# Substitutions in a nanobody against dUTP diphosphatase

The target was dUTP diphosphatase, the enzyme that hydrolyses dUTP and so helps keep uracil out of DNA. The site spanned helix, strand and loop residues, mixing exposed hydrophobic side chains with charged ones.

Target sequence: MNENNFETVTGYEDAWLPRRKTEYSAGYDVKPYKSGVVGVGETKLIETGIKCRINYDEYIQLHLRSSVGIKHNVMLANGTGIIDADYYDNEDNEGHIMIPIRNLGDVPFKYDASERLAQLVIMPYRITASDRTTDKRTGGFGSTGKR

Starting nanobody: QVQLQESGGGLVQPGGSLRLSCAASGFTFSKEDMYWVRQAPEKGLEWVSTIFAKDNLTYYKDSVKGRFTVSRDNAKNTLYLQMNSLKPEDAAQYYCAKRIDTDDDYVYDTVLNLYRGQGTQVTVSS

Computed backbone of the complex, before any changes:
Amino acid sequence: MNENNFETVTGYEDAWLPRRKTEYSAGYDVKPYKSGVVGVGETKLIETGIKCRINYDEYIQLHLRSSVGIKHNVMLANGTGIIDADYYDNEDNEGHIMIPIRNLGDVPFKYDASERLAQLVIMPYRITASDRTTDKRTGGFGSTGKR
Amino acid sequence: QVQLQESGGGLVQPGGSLRLSCAASGFTFSKEDMYWVRQAPEKGLEWVSTIFAKDNLTYYKDSVKGRFTVSRDNAKNTLYLQMNSLKPEDAAQYYCAKRIDTDDDYVYDTVLNLYRGQGTQVTVSS
């Protein structure tokens, strides 16, 4: 049974819910919640207004759309995003999915709320046979500490 | 056919002011983000300022922020650059520019790939 679902974050009820373009597309397109600009050399966390419930044996990969990255000389600040299943509904931000964009170009990068910016892929994962991790997540973005 | 015609350059003393104009035709000016770029003798082409069409937000290279003001008049299809407190390092050929509309993913958004007019010379000397 597939329990996976995209939802809006509280206060973002008009956010565009991610959608796949075609029947066999792996990625769900996602739009920025509002338009904005990433200045030359700037890194900006761009709100989507959405969160995603997934099974605990899955994670979400965040990818920049290739046309955006190539044409505008921008990239995800962290390469490929990894969004754990327990990020959903965390106490800090409800699991609000952010797009961290760094502008590597020499002109400002404008993004538009009406245009798809990134895509999300729901992925299975495995753990090692000796894994004994049982801690629960309580926070949002970047909250699992350094250790 | 897209045409961009810059004017208003000239000789000015350090600390002086100039106002550049760019007359645009051959495209829907009010829907296009517009740029000022410049080229100095010892440097390549460099971004100076942007004004976005949808919200008229403006952005500036750090070295000109607070001294230069970009603006547009959509009724006259004209882009402006007000340059105050000019310094010798501002001396350059100044171009107004716009994006080239293309589906080719390998035509990157860089200053070199912007469509530019012929430019107008700004000289700053005492």
């Amino acid at each position: 049974m597939n329990e996976n679902n995209f939802e809006t974050v509280t206060g973002y009820e008009d956010a565009w819910l991610p959608r796949r373009k075609t029947e066999y597309s792996a990625g769900y397109d996602v739009k920025p919640y509002k338009s904005g600009v990433v200045g030359v050399g700037e890194t900006k966390l761009i709100e989507t207004g959405i969160k995603c419930r997934i099974n605990y044996d899955e994670y979400i990969q965040l990818h920049l759309r290739s046309s955006v990255g190539i044409k505008h000389n921008v990239m995800l600040a962290n390469g490929t995003g990894i969004i754990d299943a327990d990020y959903y509904d965390n106490e800090d931000n409800e699991g609000h999915i952010m797009i961290p964009i760094r502008n590597l170009g020499d002109v400002p990068f404008k993004y538009d709320a009406s245009e798809r910016l990134a895509q999300l892929v729901i992925m299975p994962y495995r753990i090692t046979a000796s894994d004994r991790t049982t801690d629960k997540r309580t926070g949002g973005f970047g909250s699992t500490g350094k250790r | 056919q897209v045409q961009l015609q810059e004017s208003g350059g000239g000789l000015v003393q350090p600390g002086g002011s100039l106002r550049l104009s760019c007359a645009a035709s051959g495209f829907t000016f009010s829907k296009e983000d517009m740029y000022w770029v410049r080229q100095a003798p010892e440097k390549g082409l460099e971004w100076v300022s942007t004004i976005f069409a949808k919200d008229n937000l403006t952005y500036y290279k750090d070295s000109v922020k607070g001294r230069f003001t970009v603006s547009r008049d959509n009724a006259k299809n004209t882009l402006y650059l007000q340059m105050n407190s000019l310094k010798p390092e501002d001396a350059a050929q100044y171009y107004c520019a716009k994006r080239i509309d293309t589906d080719d993913d390998y035509v990157y958004d860089t200053v070199l790939n912007l469509y530019r007019g012929q430019g107008t010379q700004v000289t700053v000397s005492s």

Numbering is sequential along each chain and follows no antibody scheme. Initially, the nanobody's CDR2 loop lay against target Val37, Pro108, Lys110 and Asp112, while CDR3 reached target Ile70, Lys71, His72 and Asp106. All substitutions were in the nanobody, and the starting design served as the first lead. Every structure and outcome here is a model's prediction, untested by experiment.

## Ala53 to Ile, Tyr59 to Leu

In CDR2, Ala53 had no lasting target contact, and Tyr59 rested on target Val37. The mutant was a poorer predicted binder than the starting design. Its pose was uncertain, leaving the role of each substitution unclear.

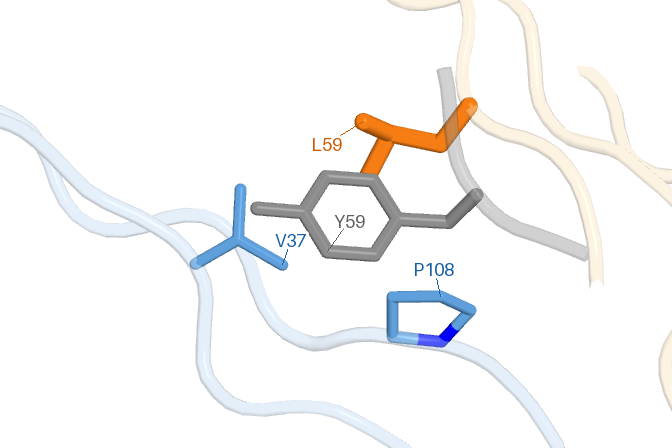
Tyr59 to Leu near target Val37 and Pro108, with the old side chain gray, the new one orange and target residues blue. Here and below, any dashes link polar atoms that lie close in one sampled model; the text counts only contacts that most of the models share.

## Asp109 to His, Thr110 to His, Val111 to Lys

Asp109 formed a salt bridge and a backbone hydrogen bond with target Lys71, and also hydrogen-bonded to target His72. Thr110 grazed target Asp106, which Val111 held through packing and a backbone hydrogen bond. Predicted binding was far weaker. No reliable pose emerged, but changing three consecutive residues may have dislodged CDR3.

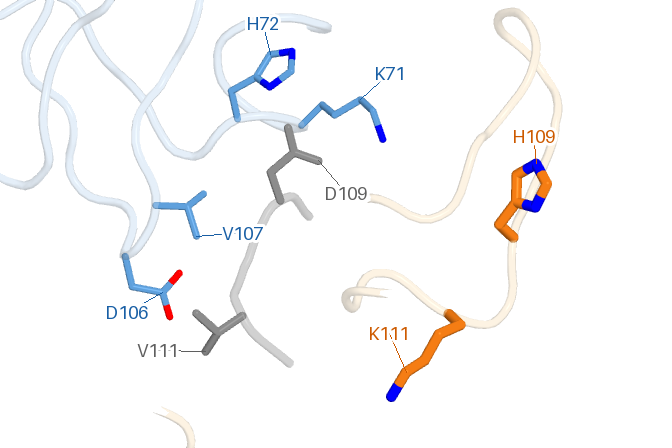
Asp109 to His and Val111 to Lys, overlaid on the lead's pose beside target Lys71, His72 and Asp106.

## Phe52 to Tyr, Tyr59 to Glu

Phe52 lay against target Val37, Pro108 and Lys110, sharing the valine with Tyr59. The modelled interaction got much weaker, and the nanobody could not be placed reliably. A new hydroxyl and carboxylate may have been costly to strip of water on this largely nonpolar patch.

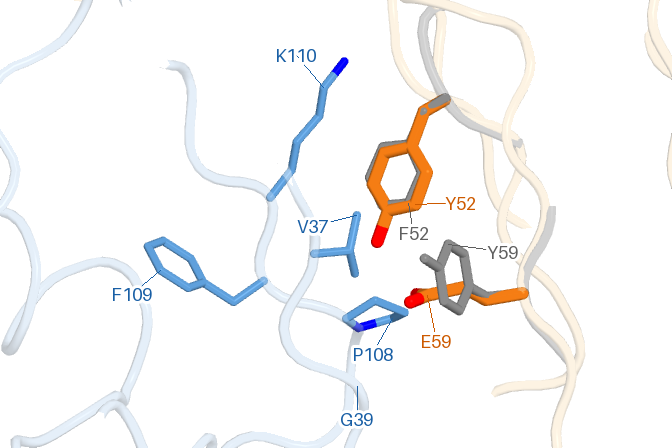
Phe52 to Tyr and Tyr59 to Glu, overlaid on the lead's pose near target Val37, Pro108 and Lys110.

## Ala53 to Asp, Val111 to Lys

Ala53 lacked a steady partner, whereas Val111 sat against target Asp106. Predicted affinity was far lower, with no dependable pose. Lysine could in principle pair with that aspartate, but both mutants carrying it fared badly, suggesting that shape mattered more than opposite charge.

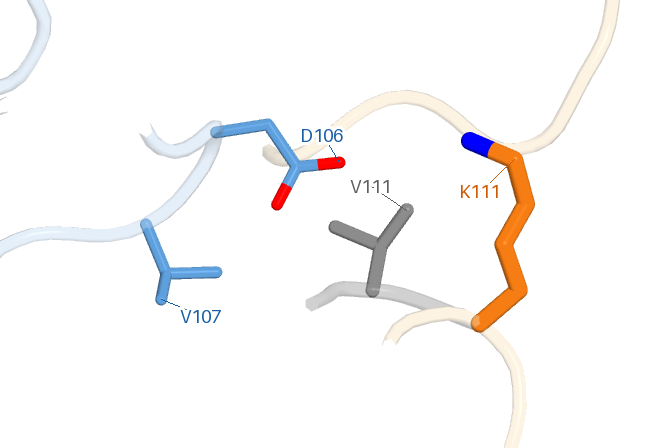
Val111 to Lys, overlaid on the lead's pose beside target Asp106 and Val107.

## Phe52 to Trp, Asp109 to Trp

Phe52 covered target Val37, Pro108 and Lys110, and Asp109 engaged target Lys71 and His72. This mutant was a better predicted binder and became the current lead.

Trp52 kept the same partners. Trp109 gave up the salt bridge but retained the backbone bond and lay against both target residues. Target Lys110 switched its salt bridge from nanobody Asp33 to Asp55 and gained contact with nanobody Leu57, while Tyr59 reached target Gly39. Broader packing probably helped, though neither tryptophan was tested alone.

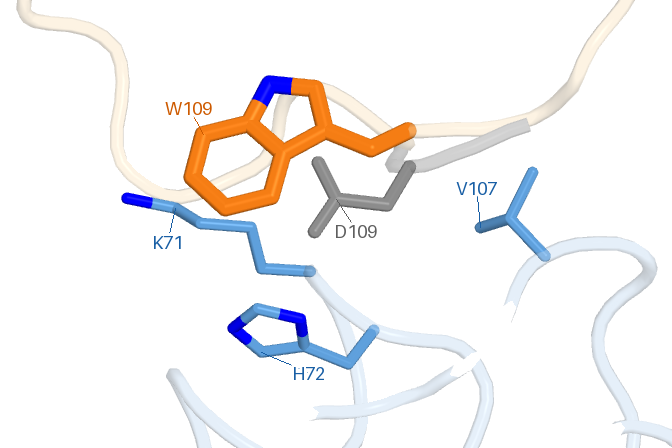
Asp109 to Trp beside target Lys71, His72 and Val107.

## Tyr59 to Arg, Asp104 to Glu, Val107 to Thr

Tyr59 spanned target Val37, Gly39 and Pro108, while nanobody Asp104 and Val107 only brushed target Lys71. Predicted binding was weaker than for the current lead. Arg59 kept only target Val37, Glu104 had no steady contact, and Thr107 stayed marginal. Leu57 also left target Lys110, so thinner CDR2 packing was a plausible cause.

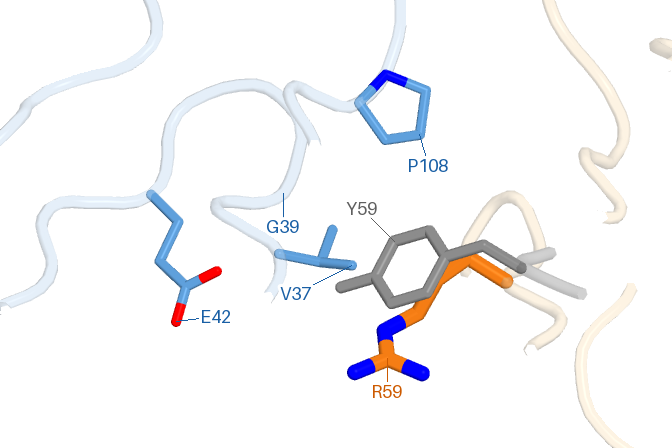
Tyr59 to Arg near target Val37, Gly39, Glu42 and Pro108.

## Tyr108 to Asp, Thr110 to Ser

Tyr108 leaned on target Ile70, and Thr110 lightly touched target Asn73 and Asp106. The result was a much poorer predicted binder with an unresolved pose. Placing a charge where an aromatic ring had met a hydrophobic side chain seemed the likelier problem.

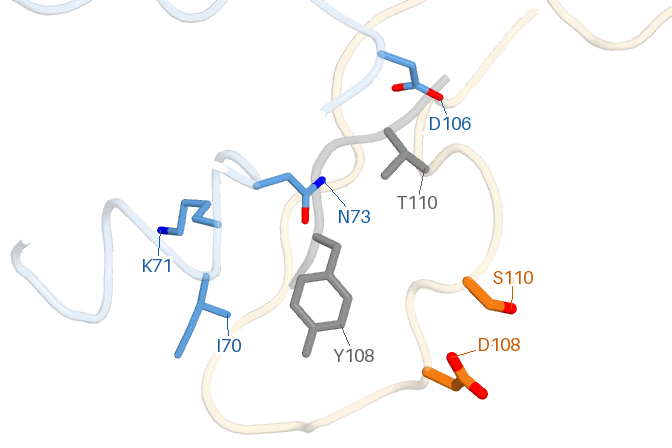
Tyr108 to Asp and Thr110 to Ser, overlaid on the lead's pose near target Ile70, Lys71, Asn73 and Asp106.

## Asp55 to Tyr, Asp105 to Trp

Asp55 formed a salt bridge with target Lys110, and Asp105 grazed target Lys71. Predicted affinity was much lower, and no trustworthy pose was found. Removing acids near two target lysines may have cost charge complementarity, or the large rings may have fitted poorly.

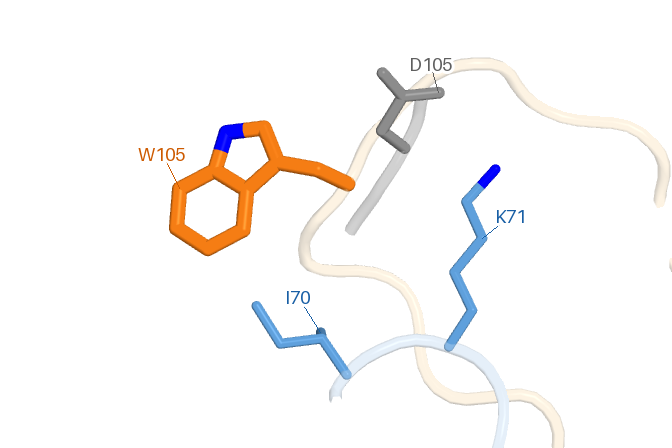
Asp105 to Trp near target Ile70 and Lys71.

## Tyr35 to Phe, Arg99 to Gly, Asp104 to Ile

These residues made only glancing contacts, with target Val107, His72 and Lys71 respectively. The modelled interaction got far weaker, and the pose was uncertain. Such light contacts did not explain the loss, although glycine at the base of CDR3 might have loosened the loop.

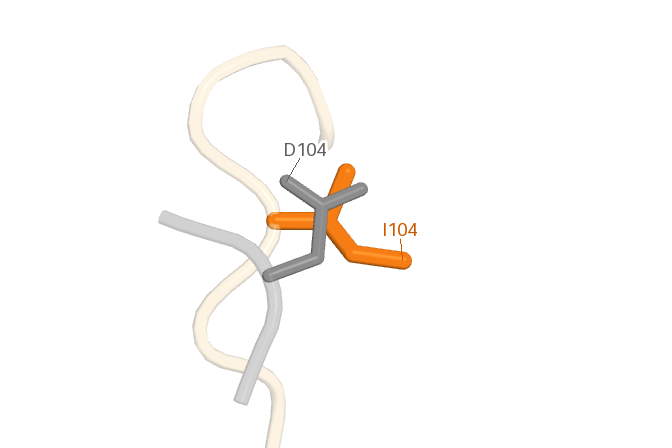
Asp104 to Ile, with no target residue close enough to be drawn.

## Arg99 to Leu, Val111 to Leu

Arg99 skimmed target His72, and Val111 held target Asp106. Predicted binding was much weaker, without a reliable pose. Leucine branches farther from the backbone than valine and may have fitted badly at 111, or CDR3 may have depended on Arg99 for its shape.

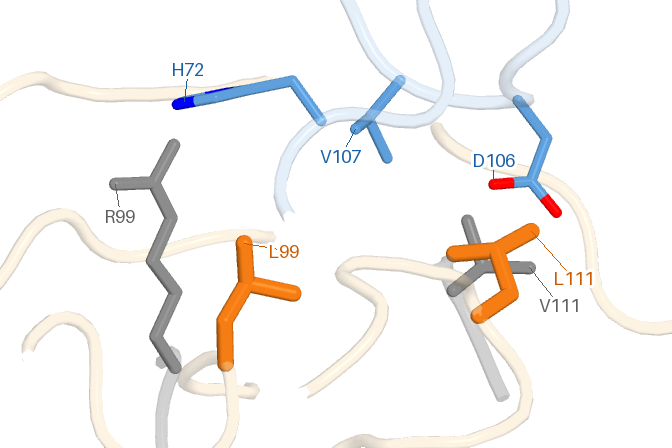
Val111 to Leu and Arg99 to Leu near target His72, Asp106 and Val107.

## Leu57 to Asp, Val111 to Ile

Leu57 rested on target Lys110, and Val111 on target Asp106. Predicted affinity was essentially unchanged, so the current lead was kept. Asp57 replaced packing with a salt bridge to the same lysine. Ile111 preserved both the packing and the backbone bond, perhaps because it shares valine's beta branching.

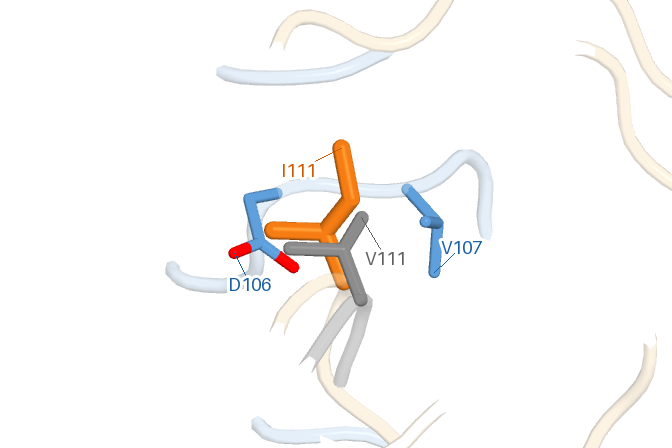
Val111 to Ile beside target Asp106 and Val107.

## Asp105 to Pro, Trp109 to Ile, Thr110 to Ser

Asp105 brushed target Lys71, Trp109 covered target Lys71 and His72, and Thr110 grazed target Asn73 and Asp106. The modelled interaction got stronger, and all three substitutions entered the current lead.

Ser110 hydrogen-bonded to target Asp106. Ile109 lost the histidine contact but kept its packing and backbone bond with target Lys71, which Tyr108 now also contacted. Pro105 stayed peripheral. The new hydrogen bond or a loop stiffened by proline could explain the gain. Serine's presence here also pointed to Asp108 as the liability in their earlier pairing.

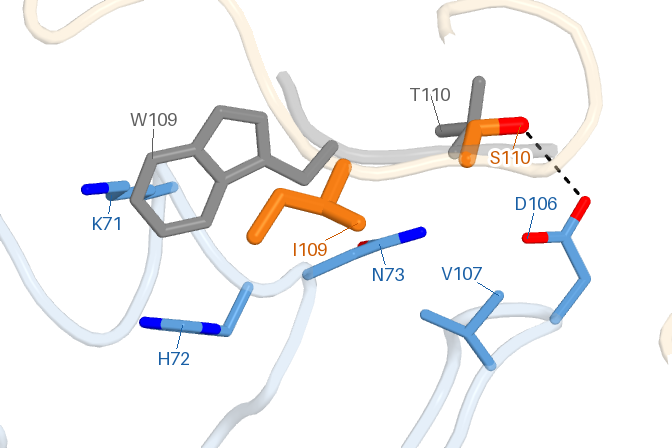
Trp109 to Ile and Thr110 to Ser near target Lys71, His72, Asn73 and Asp106.

## Tyr35 to Lys, Ile109 to Leu

Tyr35 in CDR1 now sat against target Val107, and Ile109 held target Lys71. This mutant was a far poorer predicted binder.

The pose shifted. Lys35 scarcely reached target Val107, and Leu109 moved onto that valine, losing its backbone bond. Nanobody Trp47 and Tyr108 lost target Val40 and Lys71 respectively. Either a charge beside a hydrophobic residue or altered branching at 109 could have caused the movement.

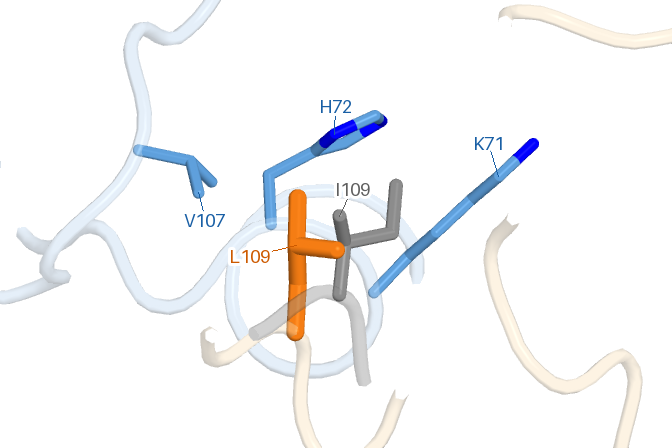
Ile109 to Leu near target Lys71, His72 and Val107.

## Arg99 to Pro, Pro105 to Glu, Ile109 to Val

Arg99 lay near the like charge of target Lys71, Pro105 skimmed target Ile70 and Lys71, and Ile109 held that lysine. Predicted affinity was lower. Pro99 had no steady contact, Glu105 grazed target Ile70, and Val109 kept isoleucine's interactions. The contacts offered little explanation, but moving a proline may have altered the loop's conformation.

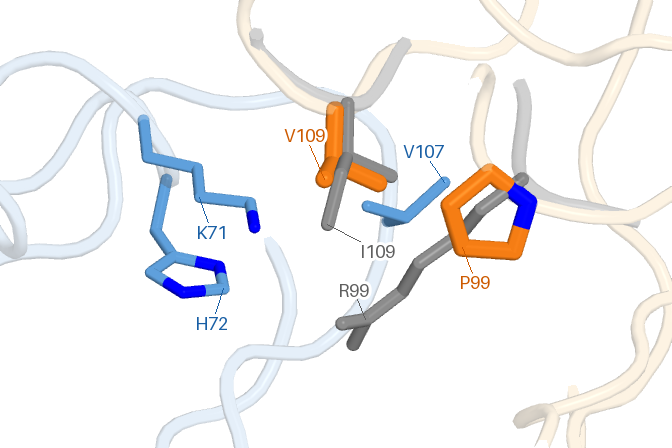
Ile109 to Val and Arg99 to Pro near target Lys71, His72 and Val107.

## Leu57 to Asp, Tyr59 to Ala

Leu57 contacted target Lys110, and Tyr59 covered target Val37, Gly39 and Pro108. Predicted binding stayed about the same, and neither substitution was retained. Ala59 kept only the proline contact, while Asp57 formed a salt bridge with the lysine. That bridge may have offset lost packing, or the tyrosine ring may have contributed little.

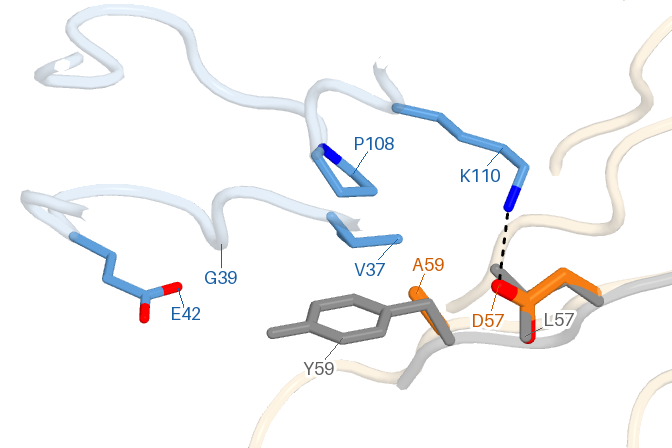
Tyr59 to Ala and Leu57 to Asp near target Val37, Gly39, Pro108 and Lys110.

## Leu57 to Phe, Val107 to Tyr

Leu57 lay along target Lys110, and nanobody Val107 just reached target Lys71. Predicted affinity was higher, making this the current lead. Phe57 contacted target Val37 as well as Lys110, while Trp52 relinquished the valine. Tyr107 only brushed target Ile70 and Lys71. The wider reach of Phe57 was a plausible reason, though the substitutions were not separated.

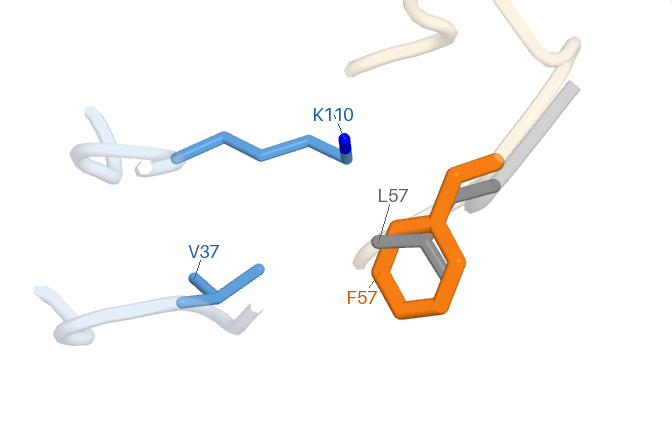
Leu57 to Phe beside target Val37 and Lys110.

## Trp52 to Tyr, Lys54 to Tyr

Trp52 rested on target Pro108 and Lys110. Lys54 formed a salt bridge with target Asp112 and a hydrogen bond with target Ser114. The modelled interaction got much weaker. Tyr52 kept only the lysine contact, and Tyr54 hardly touched the aspartate. Lost polar bonds, reduced packing or both probably accounted for the drop.

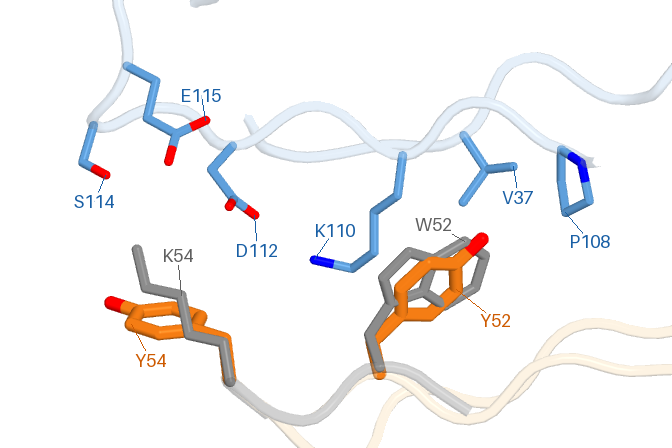
Trp52 to Tyr and Lys54 to Tyr near target Pro108, Lys110, Asp112 and Ser114.

## The final design and what the predictions favored

The best design carried Phe52 to Trp, Leu57 to Phe, Asp105 to Pro, Val107 to Tyr, Asp109 to Ile and Thr110 to Ser. It was a far better predicted binder than the start, with a confidently modelled interface.

Final nanobody: QVQLQESGGGLVQPGGSLRLSCAASGFTFSKEDMYWVRQAPEKGLEWVSTIWAKDNFTYYKDSVKGRFTVSRDNAKNTLYLQMNSLKPEDAAQYYCAKRIDTDDPYYYISVLNLYRGQGTQVTVSS

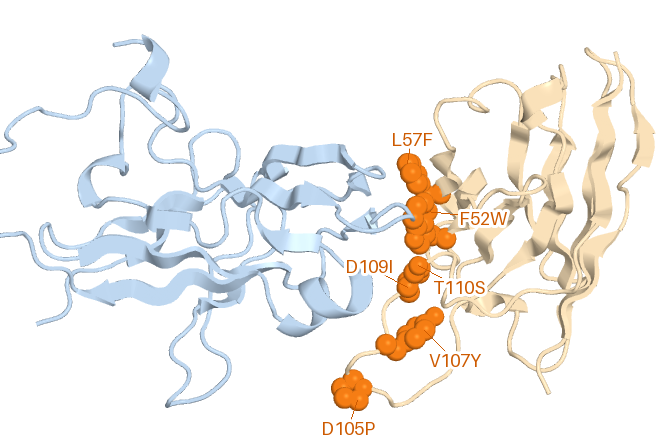
The whole final complex, with the target pale blue, the nanobody pale orange and side chains that differ from the start as orange spheres.

Over target Val37, Val40, Val107, Pro108 and Lys110, the predictions favored an aromatic surface, supplied by nanobody Tyr35, Trp47, Trp52, Phe57 and Tyr59. Positions 57 and 59 allowed some latitude, since aspartate with alanine matched leucine with tyrosine. Complementary charges bordered this surface, with Lys54 facing target Asp112 and Asp55 facing target Lys110.

In CDR3, the favored arrangement had Tyr108 against target Lys71, Ser110 hydrogen-bonded to target Asp106, and beta-branched hydrophobic residues at 109 and 111, where backbone bonds reached those same two target residues. Pro105 and Tyr107 accompanied gains but made little contact.

The predictions argued against tyrosine at 52, charges at 35 or 108, leucine at 109, lysine or leucine at 111, and replacing Lys54, Asp55 or even the lightly contacting Arg99. Each of these cautions rests on mutants with several substitutions, so none is established for a single residue.